The target is a MIP18 family-like domain-containing protein from Sphingobacteriaceae.

Target sequence: MKIDLTKPEASDQLKAVQVLMLVMDPELGINIVDMGLIYDINLTDPSRIVVTMTLSSSYCPMGDSIVHGVEKTLQQQFPQRAIIIELVWDPIWTPDRISEEGKSLLERE

Starting nanobody, numbered sequentially along the chain: QVQLVESGGGLVQAGGSLRLSCAASGSSSSINTMGWYRQAPGKQRELVATILSRGNIIYADSVKGRFTISRDNAKNTVYLQMNSLKPEDTAVYYCRHRDIDDDTVTDYWGQGTQVTVSS

Here is the predicted structure of the unmutated complex.
Amino acid sequence: MKIDLTKPEASDQLKAVQVLMLVMDPELGINIVDMGLIYDINLTDPSRIVVTMTLSSSYCPMGDSIVHGVEKTLQQQFPQRAIIIELVWDPIWTPDRISEEGKSLLERE
Amino acid sequence: QVQLVESGGGLVQAGGSLRLSCAASGSSSSINTMGWYRQAPGKQRELVATILSRGNIIYADSVKGRFTISRDNAKNTVYLQMNSLKPEDTAVYYCRHRDIDDDTVTDYWGQGTQVTVSS
Repeated sequence: MKIDLTKPEASDQLKAVQVLMLVMDPELGINIVDMGLIYDINLTDPSRIVVTMTLSSSYCPMGDSIVHGVEKTLQQQFPQRAIIIELVWDPIWTPDRISEEGKSLLERE
Repeated sequence: QVQLVESGGGLVQAGGSLRLSCAASGSSSSINTMGWYRQAPGKQRELVATILSRGNIIYADSVKGRFTISRDNAKNTVYLQMNSLKPEDTAVYYCRHRDIDDDTVTDYWGQGTQVTVSS
């Protein structure tokens, strides 16, 4: 996900990314941002946050827990905004979406 | 509880192949991952390959194209086919079963099997 640092909402986007790193995928044991599940965070409208995200498969057994974690974490940080989750399956998630930091985290015990 | 038995390790010349197996027994959650880690003397344990519960596979960059992980769910067994082995692949290889039951994550580890690659 790319952030345009010239936009007035960039500071809030960076904050949103930081708090979403608290949401963990239980199968990989890494946060969902480094896993590459977050495709976009739109804060252009000050009344809401629209998160475009995916899961590792359409039959992900932990999917409801992850989506709930996203909503809860963002609602706590941005209590005046409505949190809207757009769960998408295109583009499909693959392990190639894992960040370099995510790969480093997977190697640690 | 899950018990893991690894087999297939040994001594092989560089360029050779080995196939590791890890059979899981006992009581397991239906949501689980299985994979291989390795630890060389004086190094941290590192991921080699893992299969997620829905079939996605993750390889360490150092083994991509040389190693292939596969899983037989009916036998609750995971395999690691290691081709084009190098001396730097020398390590104790550990099977890991990660069991996920109602937000509880439990990792089970095998005893390890030695792989030694000679030049």

Every structure and effect described here comes from a structure prediction model, and none was measured in a binding experiment.

## Step 1: position 33

Replacing threonine 33 with isoleucine, in the nanobody's CDR1, is computed to be strongly unfavorable. Thr33 rests against Glu27, which lies in a target loop, whereas the variant cannot be placed reliably on the target. Both side chains branch at the beta carbon, but isoleucine is larger and has no hydroxyl, so it may crowd the glutamate or leave it in too nonpolar a setting. The starting nanobody remains the parent sequence.

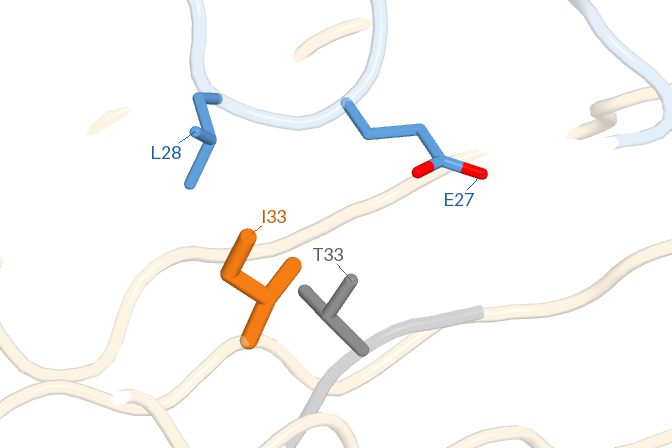
Threonine 33 to isoleucine near target Glu27 and Leu28, with the old side chain in gray, the new one in orange and target residues in blue. Each close-up shows one of several predicted models, with close polar atoms joined by dashes; the description keeps to bonds found in a majority of the models.

## Step 2: position 98

Changing arginine 98 to alanine in CDR3 is predicted to be highly deleterious. Arg98 only grazes the target loop from Pro26 to Gly29, yet without it the model finds no convincing complex. Its positive charge may complement target Glu27, or it may help shape CDR3. Light contact does not make a residue dispensable, and Arg98 stays.

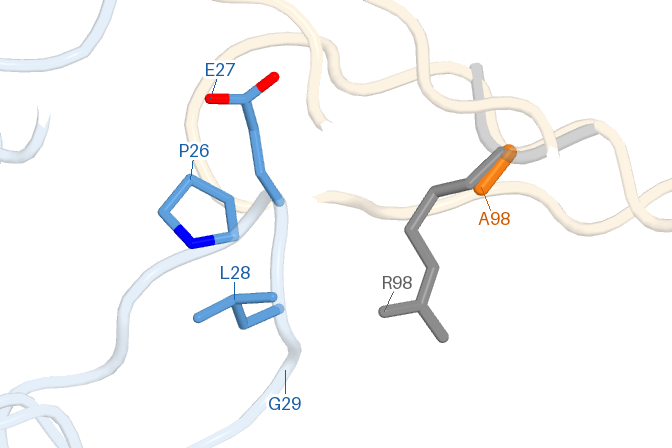
Arginine 98 to alanine, superimposed on the parent's pose beside target Pro26, Glu27, Leu28 and Gly29.

## Step 3: position 56

Asparagine 56 to leucine, in CDR2, is predicted to be neutral. Asn56 hydrogen bonds to the backbone of target Ser56 and leans on target Trp93. Leucine, similar in size but nonpolar, gives up the bond and keeps the tryptophan contact. Either the bond is worth little or hydrophobic packing makes up for it. With nothing gained, the parent sequence keeps asparagine.

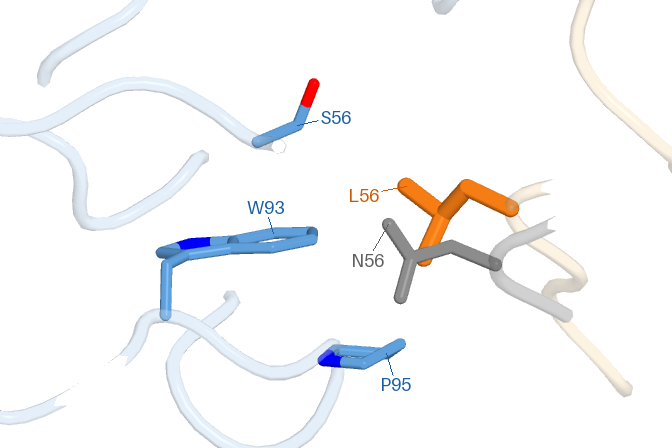
Asparagine 56 to leucine, with target Ser56, Trp93 and Pro95.

## Step 4: position 100

A large deleterious effect is predicted for isoleucine 100 to histidine in CDR3. Ile100 lies against target Pro26 and Glu27, where its branched hydrocarbon can cover the proline ring and the nonpolar stem of the glutamate. A flat, polar imidazole is probably a poor match for that surface. The variant has no dependable binding mode and is discarded.

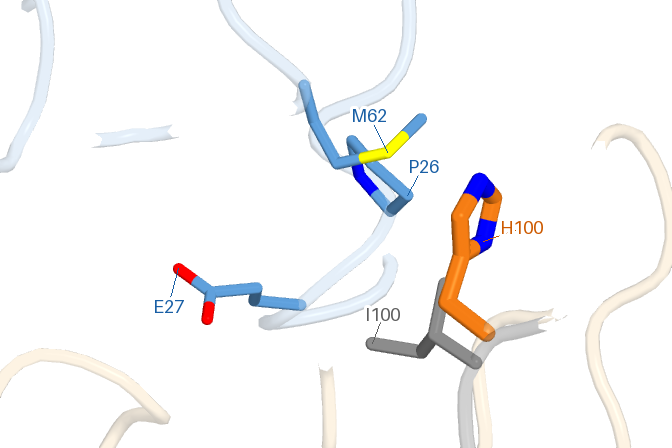
Isoleucine 100 to histidine, with target Pro26, Glu27 and Met62.

## Step 5: position 52

In CDR2, leucine 52 to histidine is computed to be very unfavorable. Leu52 packs against Glu27 and Leu28 of the target, and with histidine the placement of the nanobody becomes uncertain. Either the ring's shape or its polarity could be responsible, since both differ from leucine's. The parent sequence is unchanged.

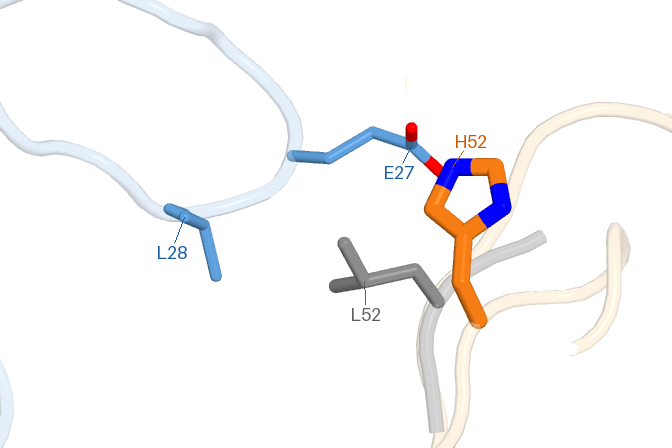
Leucine 52 to histidine, overlaid on the parent's pose next to target Glu27 and Leu28.

## Step 6: positions 53 and 100

Serine 53 to glycine and isoleucine 100 to proline are together predicted to be strongly deleterious. In the parent sequence, Ser53 of CDR2 hydrogen bonds to target Glu27 through both side chain and backbone, while Ile100 covers Pro26 and Glu27. The variant yields no trustworthy complex. Glycine removes the hydroxyl and loosens the loop, and proline constrains the CDR3 backbone, so either could be at fault. Neither is kept.

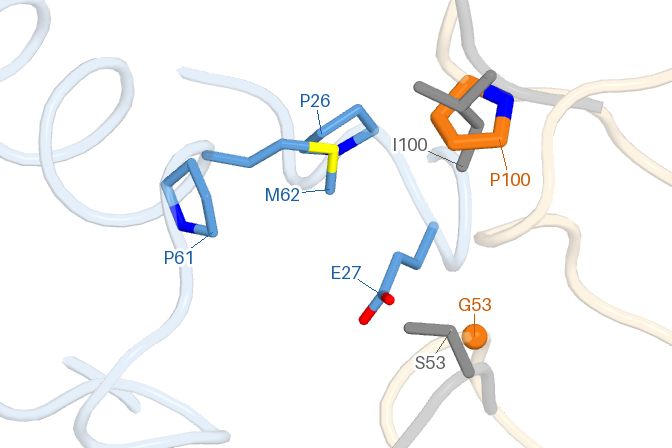
Serine 53 to glycine and isoleucine 100 to proline, with target Pro26, Glu27, Pro61 and Met62.

## Step 7: positions 52 and 100

Pairing leucine 52 to tyrosine with isoleucine 100 to lysine is computed to be unfavorable. Both original residues pack on the target loop around Glu27, and the model cannot dock the variant with confidence. Lysine might seem a natural partner for a glutamate, but any attraction fails to offset the exchange of two aliphatic side chains for a bulky ring and a flexible charge. Their separate effects are unknown, and both are dropped.

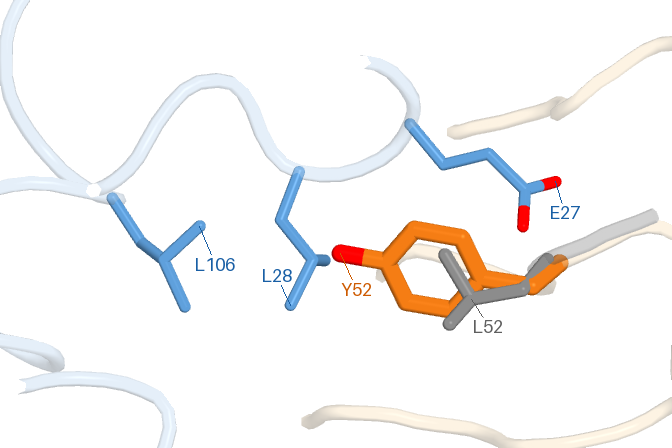
Leucine 52 to tyrosine, superimposed on the parent's pose with target Glu27, Leu28 and Leu106.

## Step 8: position 52

Leucine 52 to tryptophan is predicted to be severely deleterious. The leucine's fit against target Glu27 and Leu28 gives way to an ill-defined complex. Tryptophan offers more hydrophobic surface, but that helps only where there is room, and the large indole may not fit here. Leu52 is retained.

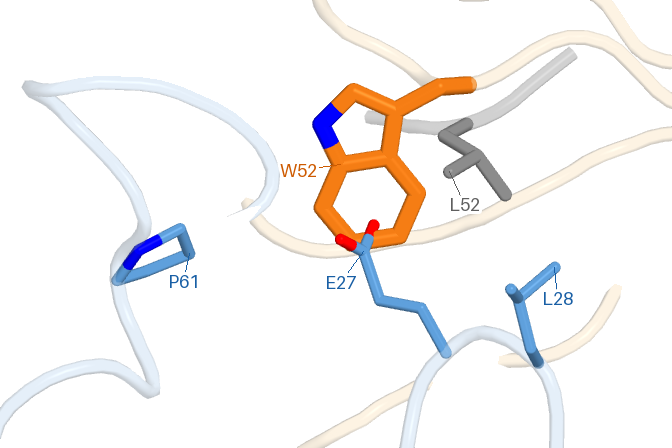
Leucine 52 to tryptophan, laid over the parent's pose near target Glu27, Leu28 and Pro61.

## Step 9: position 52

With leucine 52 to phenylalanine, the computed effect is strongly unfavorable. No reliable arrangement replaces the parent's packing on target Glu27 and Leu28. Phenylalanine is entirely nonpolar, so polarity alone cannot explain why rings fare badly here. The site more likely needs the compact, branched shape of leucine, which stays.

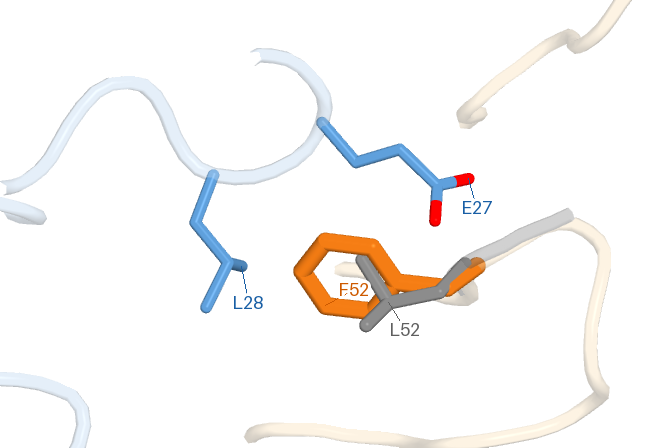
Leucine 52 to phenylalanine, overlaid on the parent's pose beside target Glu27 and Leu28.

## Step 10: position 31

Isoleucine 31 to histidine, in CDR1, is predicted to be highly beneficial. Ile31 packs only on target Pro61, whereas histidine also reaches Cys60 and Glu27, bridging two target loops. Its ring can lie against the proline while presenting a polar edge suited to a glutamate neighbor.

The rest of the interface adjusts. Nanobody Leu52 now meets target Trp93, Asn56 meets Pro95, and Arg98 settles against Glu27. Meanwhile, Arg54 and Asn56 lose their hydrogen bonds to the backbone of target Tyr59 and Ser56, respectively. The broader packing apparently outweighs these losses, and the His31 variant becomes the parent sequence.

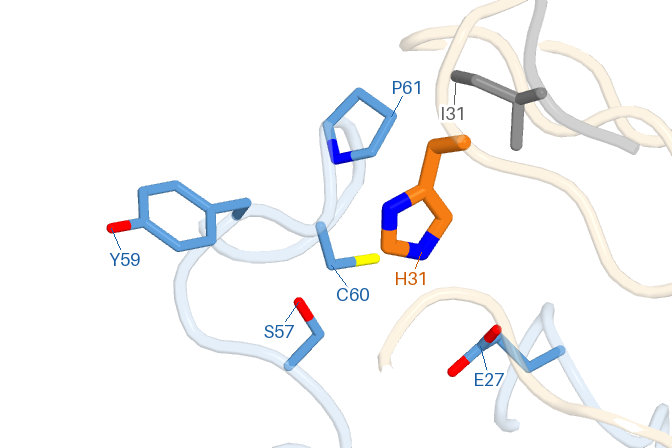
Isoleucine 31 to histidine, with target Glu27, Ser57, Tyr59, Cys60 and Pro61.

## Step 11: position 31

Histidine 31 to aspartate is computed to be very unfavorable. His31 spans target Glu27, Cys60 and Pro61, but the aspartate variant has no credible docked structure. A short carboxylate offers little surface for packing and would bring negative charge close to Glu27, suggesting that polarity by itself is not what this position needs. His31 remains.

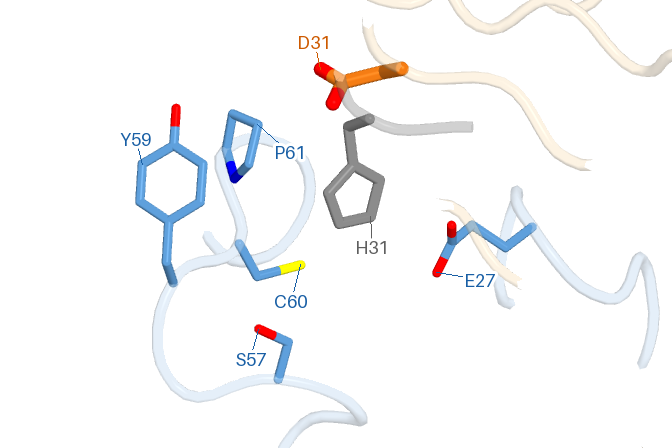
Histidine 31 to aspartate, with target Glu27, Ser57, Tyr59, Cys60 and Pro61.

## Step 12: positions 33 and 54

The combination of threonine 33 to alanine and arginine 54 to threonine is predicted to be strongly deleterious. Locally little changes: Ala33 still touches target Glu27, and Thr54 in CDR2 touches Ser57 as the arginine did. The losses appear elsewhere, as nanobody His31 parts from target Cys60, Leu52 from Trp93, and Ile100 from Pro61. The smaller side chains may let the nanobody shift, although the effect cannot be assigned to either one. Both are rejected.

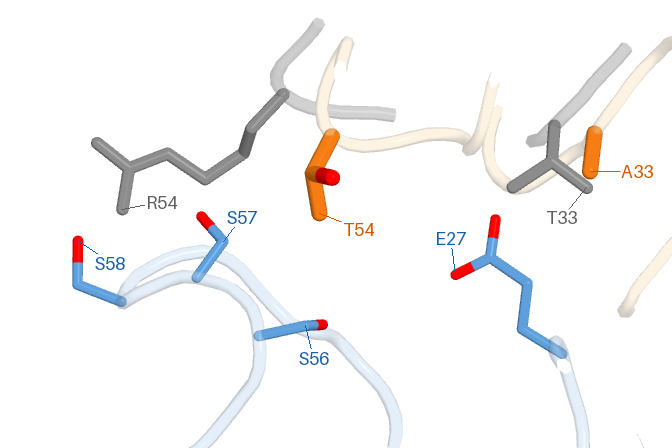
Threonine 33 to alanine and arginine 54 to threonine, with target Glu27, Ser56, Ser57 and Ser58.

## Step 13: position 100

Trimming isoleucine 100 to alanine is computed to be highly unfavorable. In the current parent sequence, Ile100 touches Pro26 and Glu27 on one target loop and Pro61 and Met62 on another. A methyl group probably cannot fill this largely hydrophobic space, and the modelled complex becomes unreliable. Taken with the histidine result, this suggests a need for both bulk and nonpolar character. Isoleucine stays.

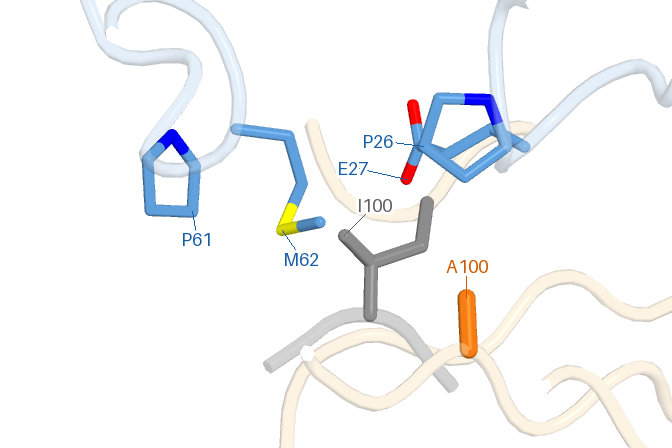
Isoleucine 100 to alanine, with target Pro26, Glu27, Pro61 and Met62.

## Step 14: positions 33 and 58

Threonine 33 to serine, made alongside isoleucine 58 to valine, is predicted to be deleterious. Each replacement removes a single carbon. Ser33 only brushes target Glu27, where threonine sat firmly. In CDR2, Val58 keeps the isoleucine's contacts with target Leu28 and Pro95 but no longer reaches Ile98. Looser packing at either or both sites could explain the loss, and neither replacement is carried forward.

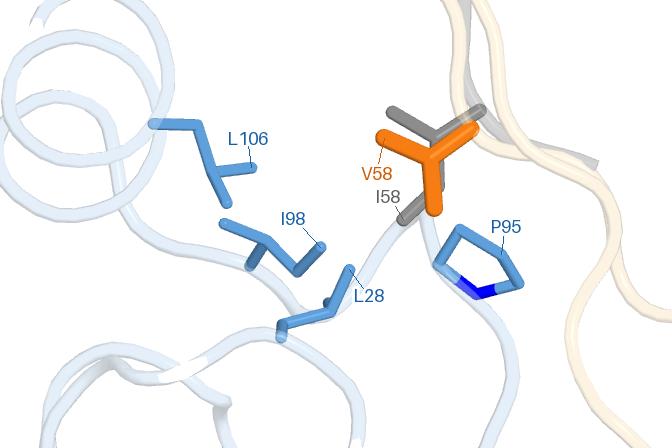
Isoleucine 58 to valine, with target Leu28, Pro95, Ile98 and Leu106.

## Step 15: positions 53 and 102

For serine 53 to arginine with aspartate 102 to asparagine, the computed effect is strongly unfavorable. In the parent sequence, Ser53 hydrogen bonds to target Glu27 and Asp102 of CDR3 rests on Pro61; the variant's position on the target is unresolved. Both replacements make the nanobody more positive, which might be expected to suit the glutamate, but arginine may be too long for the close approach that serine makes. A cost from Asn102 cannot be excluded, and both are dropped.

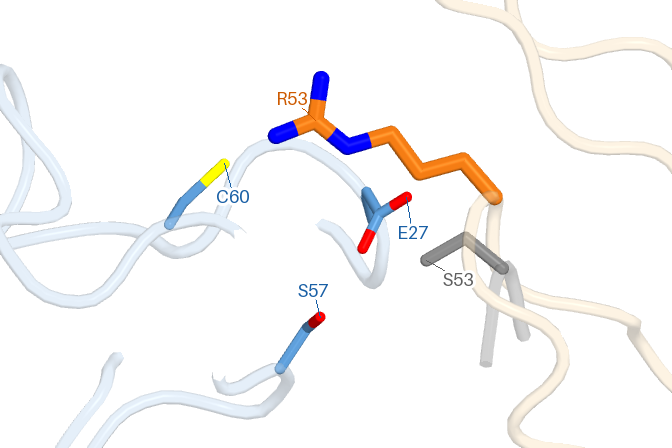
Serine 53 to arginine, with target Glu27, Ser57 and Cys60.

## Step 16: positions 54 and 100

Arginine 54 to leucine plus isoleucine 100 to methionine is predicted to be deleterious. Leu54 preserves the contact with target Ser57. Met100 keeps Pro26 and Glu27 but loses Pro61 and Met62, while nanobody Val105 picks up Met62. Unbranched methionine may bridge the two loops less well, and leucine cannot hydrogen bond to a serine through its side chain, so either could contribute. The parent sequence stands.

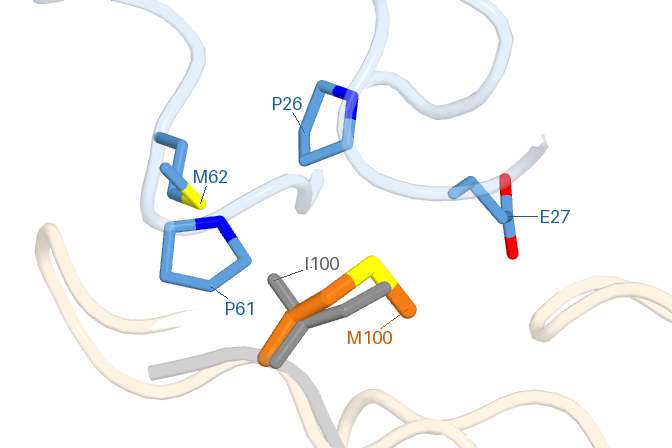
Isoleucine 100 to methionine, with target Pro26, Glu27, Pro61 and Met62.

## Step 17: position 54

Arginine 54 to glutamate is computed to be favorable. The arginine merely rests on target Ser57, while glutamate keeps that contact and adds hydrogen bonds to Ser57 and Ser58. A carboxylate is a good acceptor for a serine-rich loop, and it plausibly combines reach and polarity in a way that threonine and leucine do not. Farther away, framework Arg45 gains a contact with target Glu109. Glu54 joins His31 in the parent sequence.

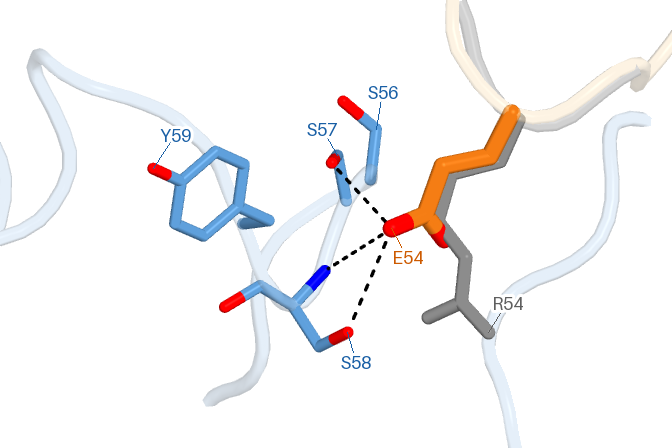
Arginine 54 to glutamate, with target Ser56, Ser57, Ser58 and Tyr59.

## Step 18: positions 52 and 100

Leucine 52 to arginine and isoleucine 100 to methionine are jointly predicted to be highly deleterious. Leu52 sits among target Glu27, Leu28 and Trp93, and Ile100 links the Pro26 and Pro61 loops, but the variant cannot be positioned with any certainty. Met100 was compatible with a defined complex in step 16, which casts suspicion on a long, charged arginine in the leucine's mostly nonpolar site. That comparison is indirect, and neither replacement is kept.

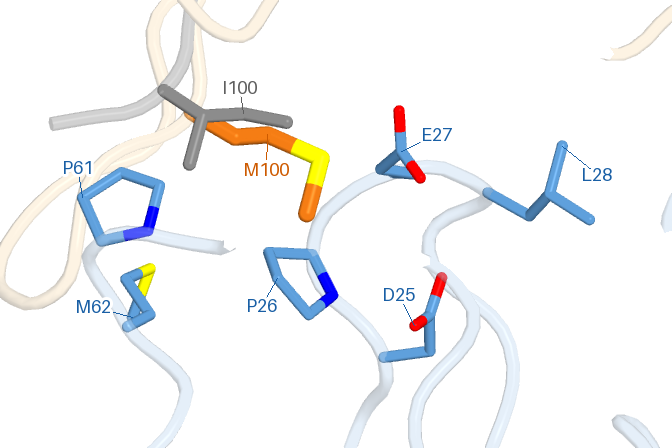
Isoleucine 100 to methionine, superimposed on the parent's pose with target Pro26, Glu27, Pro61 and Met62.

## Step 19: positions 34 and 104

Methionine 34 to tryptophan, together with threonine 104 to glycine, is predicted to be beneficial. Position 34 in CDR1 has no consistent target contact with either side chain, and position 104 in CDR3 only skims target Met62 before and after. The contacts therefore do not explain the gain. Tryptophan might alter packing beneath CDR1, or glycine might ease a turn in CDR3, but neither was tried alone. Both enter the parent sequence.

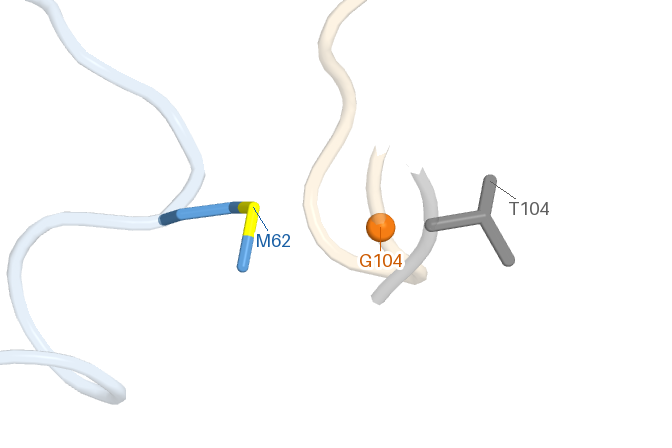
Threonine 104 to glycine, beside target Met62.

## The resulting design

The best design carries isoleucine 31 to histidine, methionine 34 to tryptophan, arginine 54 to glutamate and threonine 104 to glycine. It is computed to be far more favorable than the starting nanobody, and its interface is modelled with confidence.

Its sequence is: QVQLVESGGGLVQAGGSLRLSCAASGSSSSHNTWGWYRQAPGKQRELVATILSEGNIIYADSVKGRFTISRDNAKNTVYLQMNSLKPEDTAVYYCRHRDIDDDGVTDYWGQGTQVTVSS

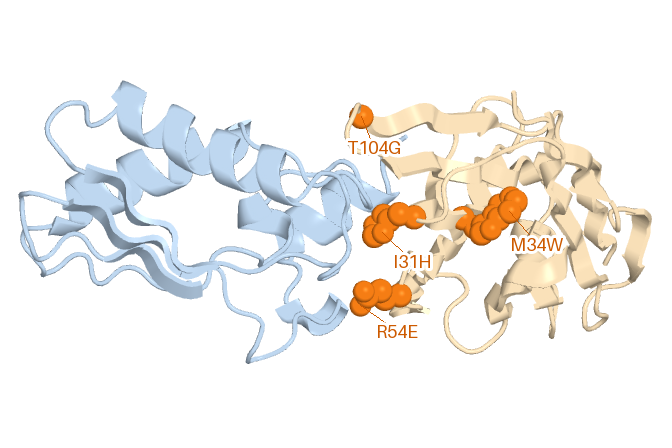
The whole final complex, with the target in pale blue, the nanobody in pale orange and the side chains that differ from the start as orange spheres.

## What this target wants from a binder

The predictions favor a close fit around target Glu27. In the final model, nanobody Ser53 hydrogen bonds to this residue, Arg98 bonds to its backbone, and Thr33, Leu52 and Ile100 pack against it. That argues for a small hydrogen bond donor at 53, arginine at 98 and a threonine-sized side chain at 33.

Branched aliphatic residues are favored on the neighboring nonpolar surfaces. Leu52 meets target Leu28 and Trp93, Ile58 meets Leu28, Pro95 and Leu106, and Ile100 spans Pro26, Pro61 and Met62.

The gains traceable to single replacements come from histidine at 31, which ends up against target Cys60 and Pro61, and glutamate at 54, which retains its hydrogen bond to Ser57. Position 56, on target Trp93, tolerates leucine as well as asparagine, while Trp34 and Gly104 are supported only as a pair. Framework Tyr37 and Leu47 extend the interface to target Glu109 and Leu106, and nanobody Asp61 lies near the like-charged Glu107, but these positions are untested.

The predictions advise against aromatic rings at 52, small or polar residues at 100, aspartate at 31, and removing the arginine at 98. Nor do they support adding positive charge simply because Glu27 is nearby: every variant that put lysine or arginine in place of one of its packing or bonding partners fared worse, though always alongside a second replacement.